# Shaping an antibody against a Rickettsia PIN domain protein

The target, a PIN domain protein from Rickettsia: MIGIDTNILVRYLTEDDLVQSVKATELIKKYFGQENSIFINNIVICELVWVLEKGYKYSKEQIIMVLKEIFSTVEFSFENQQILWLSILEYETHKTDFLIF

The starting antibody Fv, with its heavy and light chains each numbered sequentially: VH: QVKLQQSGAEFVKAGASVKLSCKTSGYTSISPYIHWVKQSPGQGLEWIGEINLDDGETNYNQKFKGKATLTVDKSSSTAYMHLNSLTSEDSAVYYCTSILLNSASWGQGTTVTVSS VL: DIELTQSPLSLPVSLGDQASISCTSSQSLVAPADFIFLHWYLQKPGQSPKLLIYTGSDRKSGVPDRFSGSGSGTDFTLKISRVEAADLGIYFCSQILETPYTFGGGTKLEIK

Predicted structure:
């Protein structure tokens, strides 16, 4: 199991310039099919939301879709899966900034 | 990939107004913002403001409040900039642009020439 | 507003020379996750600016590897290892961390 930082996760998800995103994709592909092999801490998730909103101008709806996709990715593990899901649902249903409980 | 097509050159008298257009195409609505930038001879590049093509929300550089008004026609994906009360200092090339952390697309520019 | 200062303003070179352009920001351009909100542009005569480098060091697709960006915090550098005729024009740094977005004053790369 490895931890990934926000930079790797952002480049993987946004598929920005082909050269940079290939490196992130290749790292993640090493663990493909390995359940809970990639650890994503709460700071990384909060930073991801910030960068997607401020740098990439994602709407709230797009950010929610990304968060739900990350949550349902079998290779990913989190600090507290139940708390993360509740935080995503709270963000979806209220006019607030994203916050992990 | 966003493509930005701007309207043609403008030759106008001081005190008049002009409306510039920027048609967007070839893009999904991942980033709905269009920015406007002024390039004066010898004065470099100045950000004028931005408009959200989806809802028309604007954010202006304080220097251009009262001078520039940004609007959008969502049905044609076209952004507009209205410049009022023109003076010789408004003579410049005006660009529309789509700017993200990892990309930037610029229109070809519209030259505005203000005569006294 | 974030002020960007470029140097030199004019950079005369011979073809094949190495070129180096500096951009200094009045405040840090480093954001969460160490993302750098700095772009480098080239504007050729009669053309609009074109993006060369994003996030301070990442080359846009199609930009030759003889272009390299470096730096962090407030001090940034664009290097061209072997200048070609197609590289001539005006180079701008730009910050997109906060509005109003701002630009450096430009560096004209020209033949000696």

Nothing here comes from a measurement: every structure and every outcome is a computed prediction.

## Round 1: light F37Y

Light F37, in CDR-L1, rests against target W50 and G55. Is the F37Y variant predicted to retain, exceed or fall short of the starting design's binding?

Prediction: It roughly retains it.

Tyrosine touches the same residues, so the ring seems to do the work while the added hydroxyl contributes little. Phenylalanine stays.

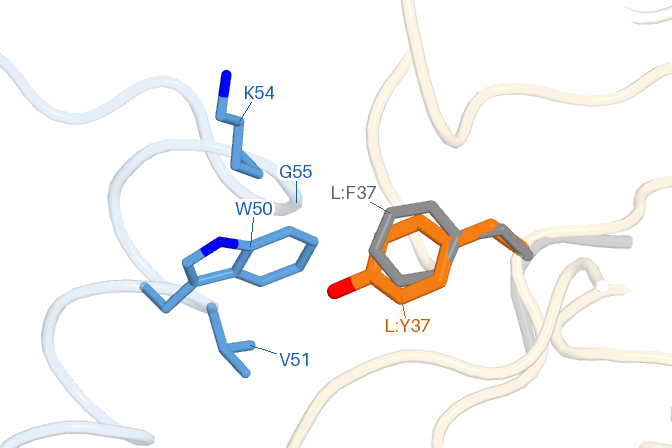
Light F37Y near target W50, V51, K54 and G55, with the old side chain in grey, the new one in orange and target residues in blue. Dashes in these pictures mark polar contacts in a single prediction; some don't hold up in repeat predictions, and the text doesn't count them.

## Round 2: heavy L100V

In CDR-H3, heavy L100 lies against target Y56 and K57. Does shortening it to valine favour predicted binding or disfavour it?

Prediction: It favours it, and the change is kept.

Valine holds on to target Y56, though its contact with K57 drops out of this model. The contacts do not explain the gain, but a compact, beta-branched residue may suit the loop's shape better.

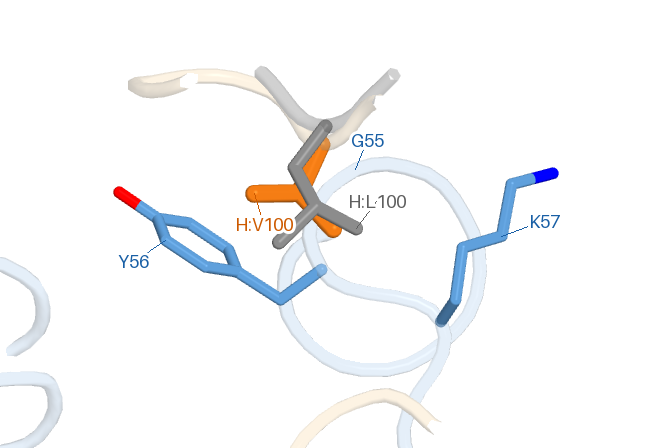
Heavy L100V beside target G55, Y56 and K57.

## Round 3: light A33G

Light A33, in CDR-L1, touches T6 and E47 on the target's helices. Is removing its methyl group a help, a hindrance or neither for modelled binding?

Prediction: A help. Light A33G joins heavy L100V in the best design so far.

Glycine only grazes target T6, N7 and E47, while neighbouring light P32 gains contact with E47. A smaller, more flexible residue probably lets the loop settle more comfortably against the target.

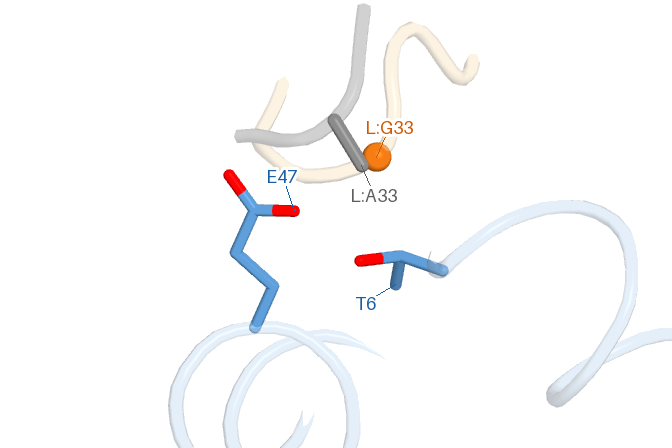
Light A33G with target T6 and E47.

## Round 4: light P32W

Light P32 now sits against target E47 and W50. With tryptophan in its place, does predicted binding match, exceed or fall short of the best design so far?

Prediction: It falls far short, so proline stays.

Tryptophan touches the same residues. Elsewhere, light Y54 gains a hydrogen bond to target D16, and heavy V100 loses a contact with target K57 that comes and goes between models. None of this clearly explains the drop; CDR-L1 may depend on proline's constrained backbone.

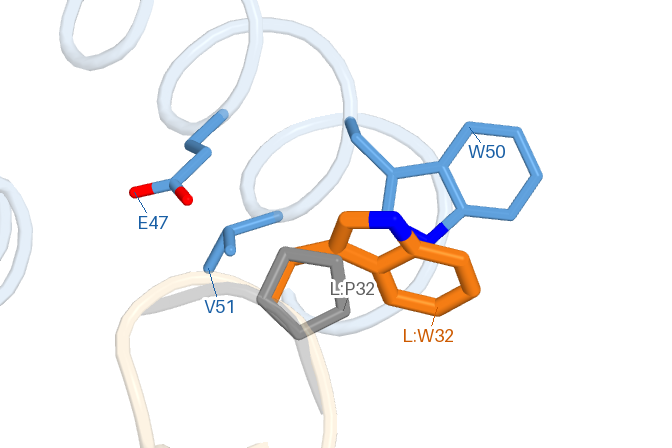
Light P32W alongside target E47, W50 and V51.

## Round 5: heavy N102I

Heavy N102, in CDR-H3, hydrogen-bonds to target D16 and leans on target Y56. Does isoleucine here favour or disfavour computed binding?

Prediction: It strongly disfavours it, and the change is dropped.

The variant cannot be placed reliably on the target, so there are no new contacts to read. Isoleucine is similar in size but has no amide, which suggests that the hydrogen bond matters.

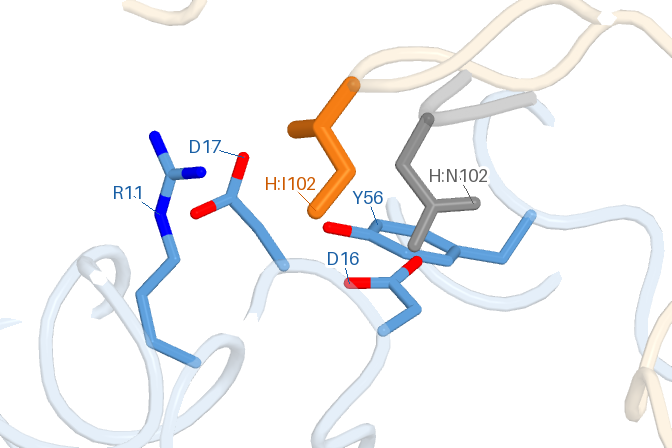
Heavy N102I with target R11, D16, D17 and Y56.

## Round 6: light P32R

This change puts a positive charge at light P32, where proline meets target W50 and the acidic E47. Is arginine expected to help binding, hinder it or do neither?

Prediction: It hinders it, and proline is kept.

Arginine lies against both residues without forming a salt bridge to target E47. As with tryptophan, the likely cost is the loss of proline's hold on the loop's shape.

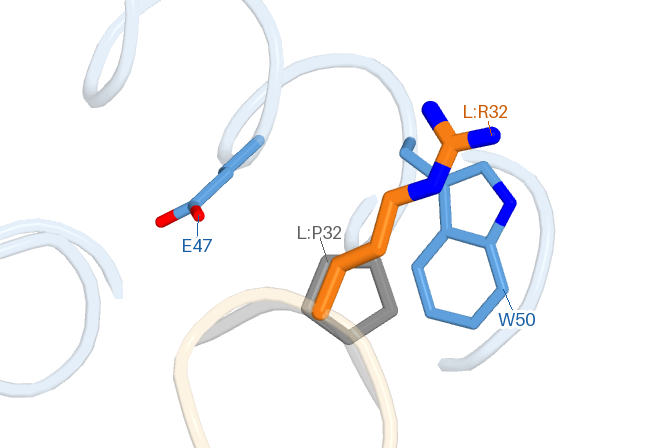
Light P32R next to target E47 and W50.

## Round 7: light T55D

Light T55, in CDR-L2, only brushes target R11. Should an aspartate variant retain, exceed or fall short of the predicted binding of the best design so far?

Prediction: It retains it, more or less. Threonine stays.

Aspartate forms a salt bridge with target R11, while heavy V100 loses touch with target K57. Light D58 already pairs with that arginine, so another acid may gain little beyond the cost of shedding its water.

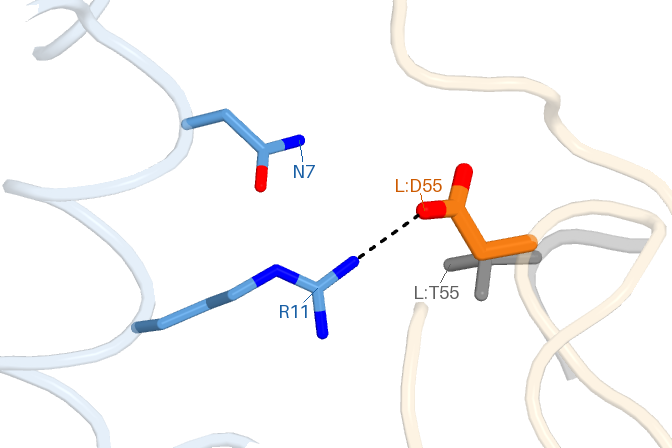
Light T55D near target N7 and R11.

## Round 8: light G33K

Light G33 makes only glancing contact with target T6, N7 and E47. Does a long, positively charged lysine favour modelled binding or disfavour it?

Prediction: It disfavours it by a wide margin, so glycine remains.

No trustworthy bound arrangement emerges. Since even alanine does less well than glycine, this spot probably has little room for a side chain, or needs a backbone shape that glycine adopts most easily.

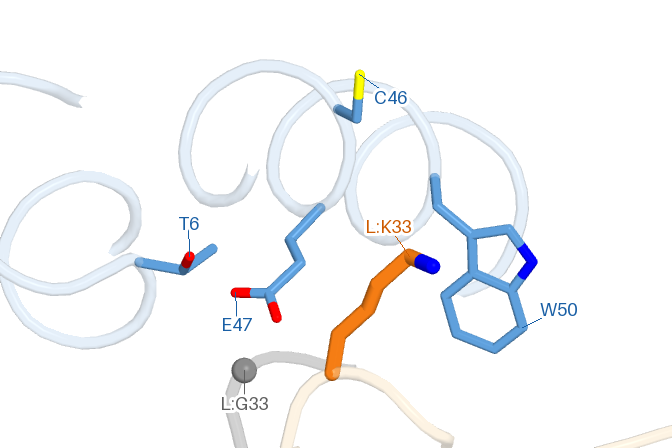
Light G33K with target T6, C46, E47 and W50.

## Round 9: light T55P

Here proline replaces light T55, at the fringe of target R11. What is the computed verdict for binding: a help, a hindrance or neither?

Prediction: A hindrance, and the change is set aside.

Proline makes no lasting contact with the target. Threonine has little contact to lose and aspartate is tolerated, so the trouble may be proline's restriction of the CDR-L2 backbone.

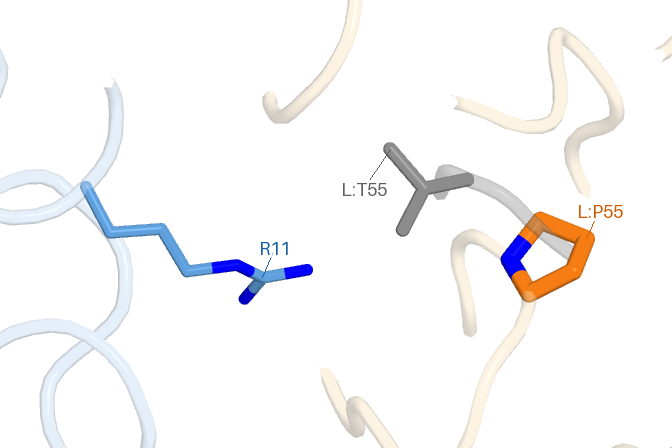
Light T55P beside target R11.

## Round 10: light F35A

The ring of light F35, in CDR-L1, nestles against N7, V10 and V51 on the target's helices. With alanine instead, does predicted binding hold, rise or fall?

Prediction: It falls sharply. Phenylalanine stays.

Alanine has no consistent contact with the target. Light S61 gains a backbone hydrogen bond to target D17, and heavy V100 slips off target K57. Most likely the ring covers a largely hydrophobic patch that a methyl group cannot reach.

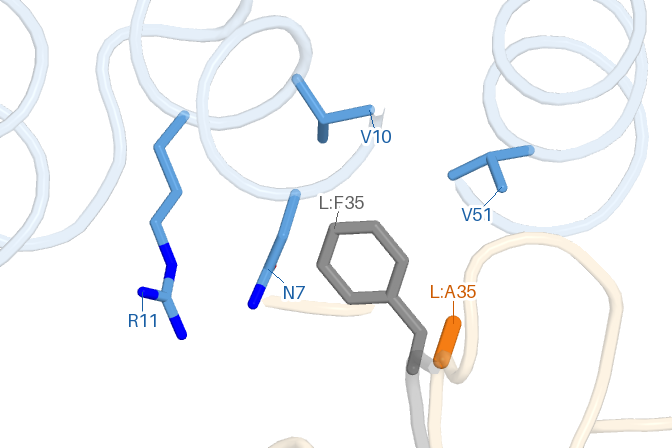
Light F35A among target N7, V10, R11 and V51.

## Round 11: heavy S31W

In the best design so far, heavy S31 of CDR-H1 touches K57 in a target loop. Is tryptophan expected to favour binding or disfavour it?

Prediction: It heavily disfavours it, and serine is retained.

Tryptophan gives up the contact with target K57 and merely skims Y56. Its bulky ring probably cannot fit where serine sits.

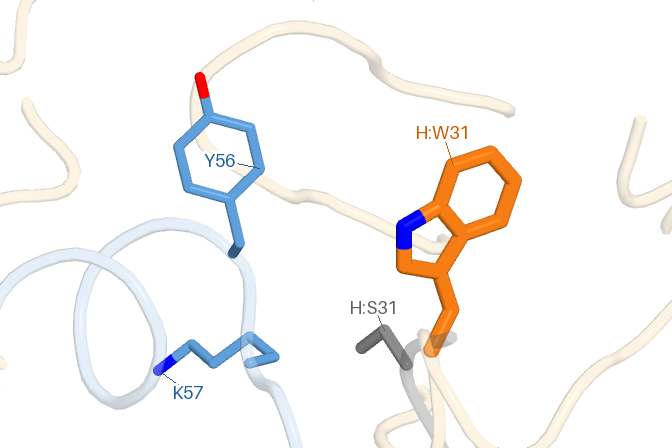
Heavy S31W near target Y56 and K57.

## Round 12: heavy N102V

Heavy N102 offers a hydrogen bond to target D16 and also contacts target Y56. Does a small, nonpolar valine help predicted binding, hinder it or neither?

Prediction: It hinders it greatly, so asparagine stays.

Valine touches both residues, but the hydrogen bond is gone. Light Y54 gains contact and a hydrogen bond with target D17, while heavy V100 loses target K57. Filling the space is apparently not enough: target D16 seems to need a polar partner here.

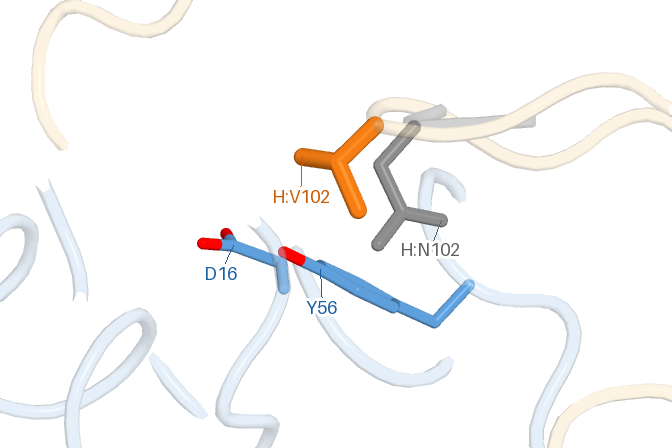
Heavy N102V with target D16 and Y56.

## Round 13: light S61K

Light S61, in CDR-L2, is just within reach of target D17. Is a lysine variant predicted to match, exceed or fall short of the best design so far in binding?

Prediction: It about matches it, and is not carried forward.

Lysine forms a salt bridge with target D17, and light Y54 adds a hydrogen bond to target D16. Competition from water and the cost of pinning down a flexible side chain may cancel the benefit.

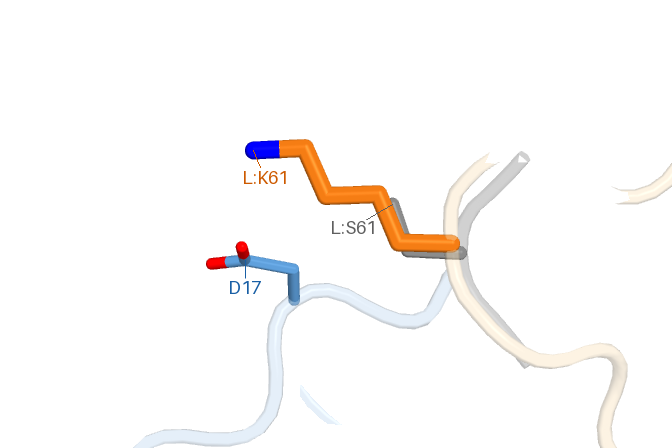
Light S61K next to target D17.

## Round 14: heavy N102Q

Glutamine keeps the amide of heavy N102, the partner of target D16 and Y56, but sets it one carbon farther out. Does that favour or disfavour modelled binding?

Prediction: It strongly disfavours it. Asparagine keeps its place.

The modelled complex is too uncertain to show new contacts. Taken with isoleucine and valine, the result suggests that this position needs both asparagine's polar group and its particular reach.

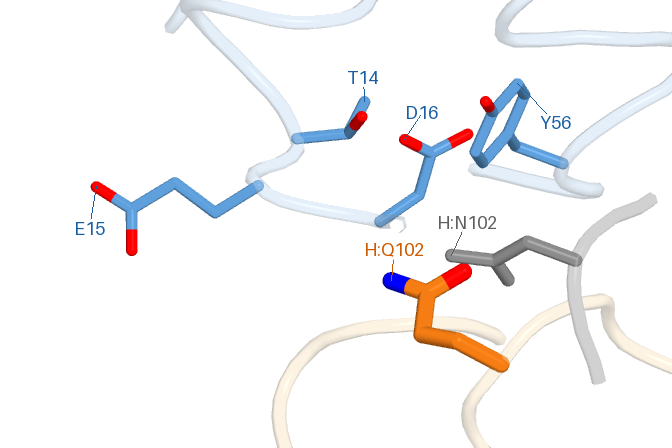
Heavy N102Q alongside target T14, E15, D16 and Y56.

## Round 15: light D58Y

Light D58, in CDR-L2, forms a salt bridge with target R11. Is tyrosine a help, a hindrance or neither for predicted binding?

Prediction: A hindrance, so aspartate remains.

Tyrosine hydrogen-bonds to target R11 and rests against R11 and Q20. Light S61 also gains a backbone hydrogen bond to target D17, while heavy V100 parts from target K57. The new neutral contacts apparently fail to make up for the lost charge pair.

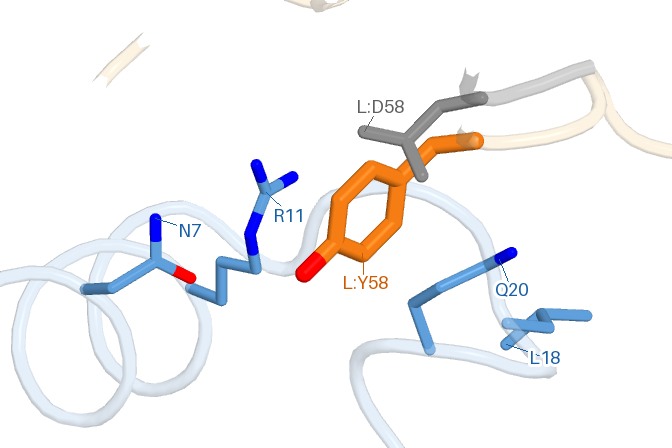
Light D58Y with target N7, R11, L18 and Q20.

## Round 16: heavy Y33W

Heavy Y33, in CDR-H1, lies against target K57. With the larger ring of tryptophan, does computed binding hold, rise or fall?

Prediction: It holds at about the same level. Tyrosine stays.

Tryptophan meets the same lysine. Either aromatic ring seems to give it an adequate surface, with no evident reward for extra size.

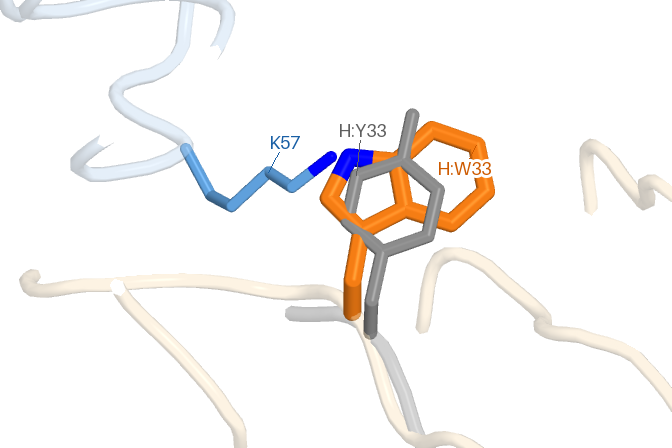
Heavy Y33W beside target K57.

## Round 17: light P32L

Leucine keeps a nonpolar side chain at light P32, which contacts target E47 and W50, but frees the backbone from proline's ring. Does it favour predicted binding or disfavour it?

Prediction: It disfavours it severely, and proline is kept.

The variant has no dependable placement on the target. With aromatic, charged and aliphatic replacements all doing worse, proline's backbone geometry looks like the feature that counts.

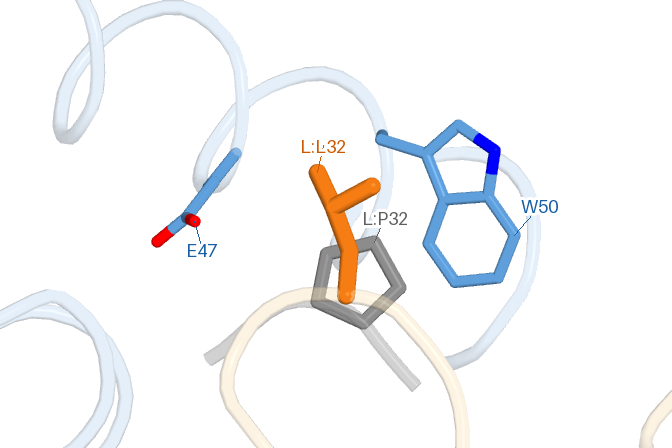
Light P32L near target E47 and W50.

## Round 18: light A31G

Light A31, in CDR-L1, touches target W50. Is trimming it to glycine expected to help binding, hinder it or do neither?

Prediction: It helps, and the change is kept.

Glycine itself has no persistent target contact, but the interface shifts elsewhere. Heavy S31 hydrogen-bonds to the backbone of target K57, heavy E50 forms a salt bridge with that lysine, and light Y54 hydrogen-bonds to target D17. Meanwhile, light F37 loses contact with target G55, and light Y101 loses a hydrogen bond to target K57. The benefit is probably indirect, with a more pliable loop letting both chains seat differently.

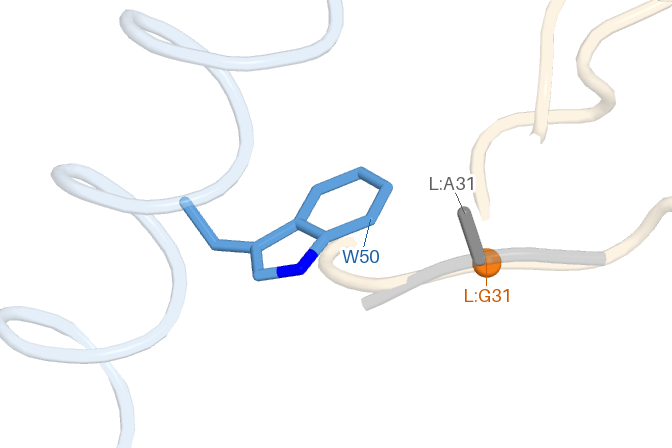
Light A31G with target W50.

## What this target wants from a binder

The best design overall carries heavy L100V + light A31G + light A33G. It is predicted to bind far better than the starting design, although confidence in its modelled interface is only moderate.

Its sequence: VH: QVKLQQSGAEFVKAGASVKLSCKTSGYTSISPYIHWVKQSPGQGLEWIGEINLDDGETNYNQKFKGKATLTVDKSSSTAYMHLNSLTSEDSAVYYCTSIVLNSASWGQGTTVTVSS VL: DIELTQSPLSLPVSLGDQASISCTSSQSLVGPGDFIFLHWYLQKPGQSPKLLIYTGSDRKSGVPDRFSGSGSGTDFTLKISRVEAADLGIYFCSQILETPYTFGGGTKLEIK

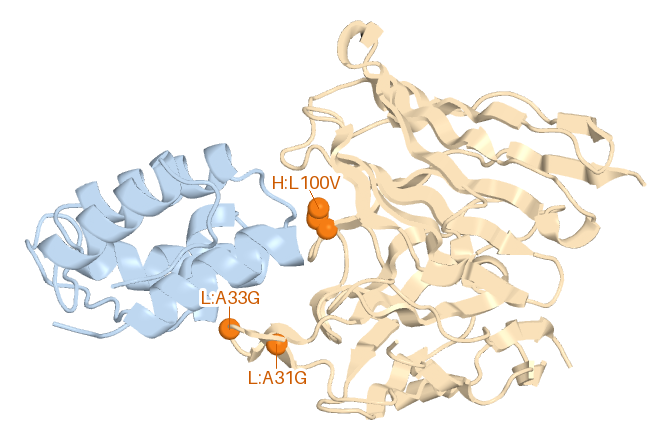
The whole final complex, with the target in pale blue, the binder in pale orange and the side chains that differ from the start as orange spheres.

Against the target's helices, the predictions favour a CDR-L1 with glycines at light 31 and 33 flanking a proline at light 32. The proline meets target E47 and W50, and in the final model the backbone of light G33 hydrogen-bonds to target N7. Light F35 supplies a large hydrophobic ring over target N7, V10, R11 and V51, while light 37 can face target W50 with either phenylalanine or tyrosine.

Around target G55 to Y58, they favour a compact valine at heavy 100, a small serine at heavy 31 and an aromatic ring at heavy 33. Heavy 102 calls for asparagine, which links target D16 and Y56 and far outperforms every replacement tried. Heavy L101 makes a backbone hydrogen bond with target G55, heavy E50 pairs with target K57, and heavy I30 contacts target Y58 and Q62, though no round tests these positions.

For target R11, the predictions prefer the negative charge of light D58, even though it lies close to the acidic target D16. Light Y54, an untested framework residue, hydrogen-bonds to target D16 and D17. Extra salt bridges from light 55 or 61 bring no clear gain.

The predictions argue against bulk at light 33 or heavy 31, proline at light 55, and giving up light P32, light F35, light D58 or heavy N102. Every predicted improvement here comes from making a side chain smaller while leaving those anchors in place.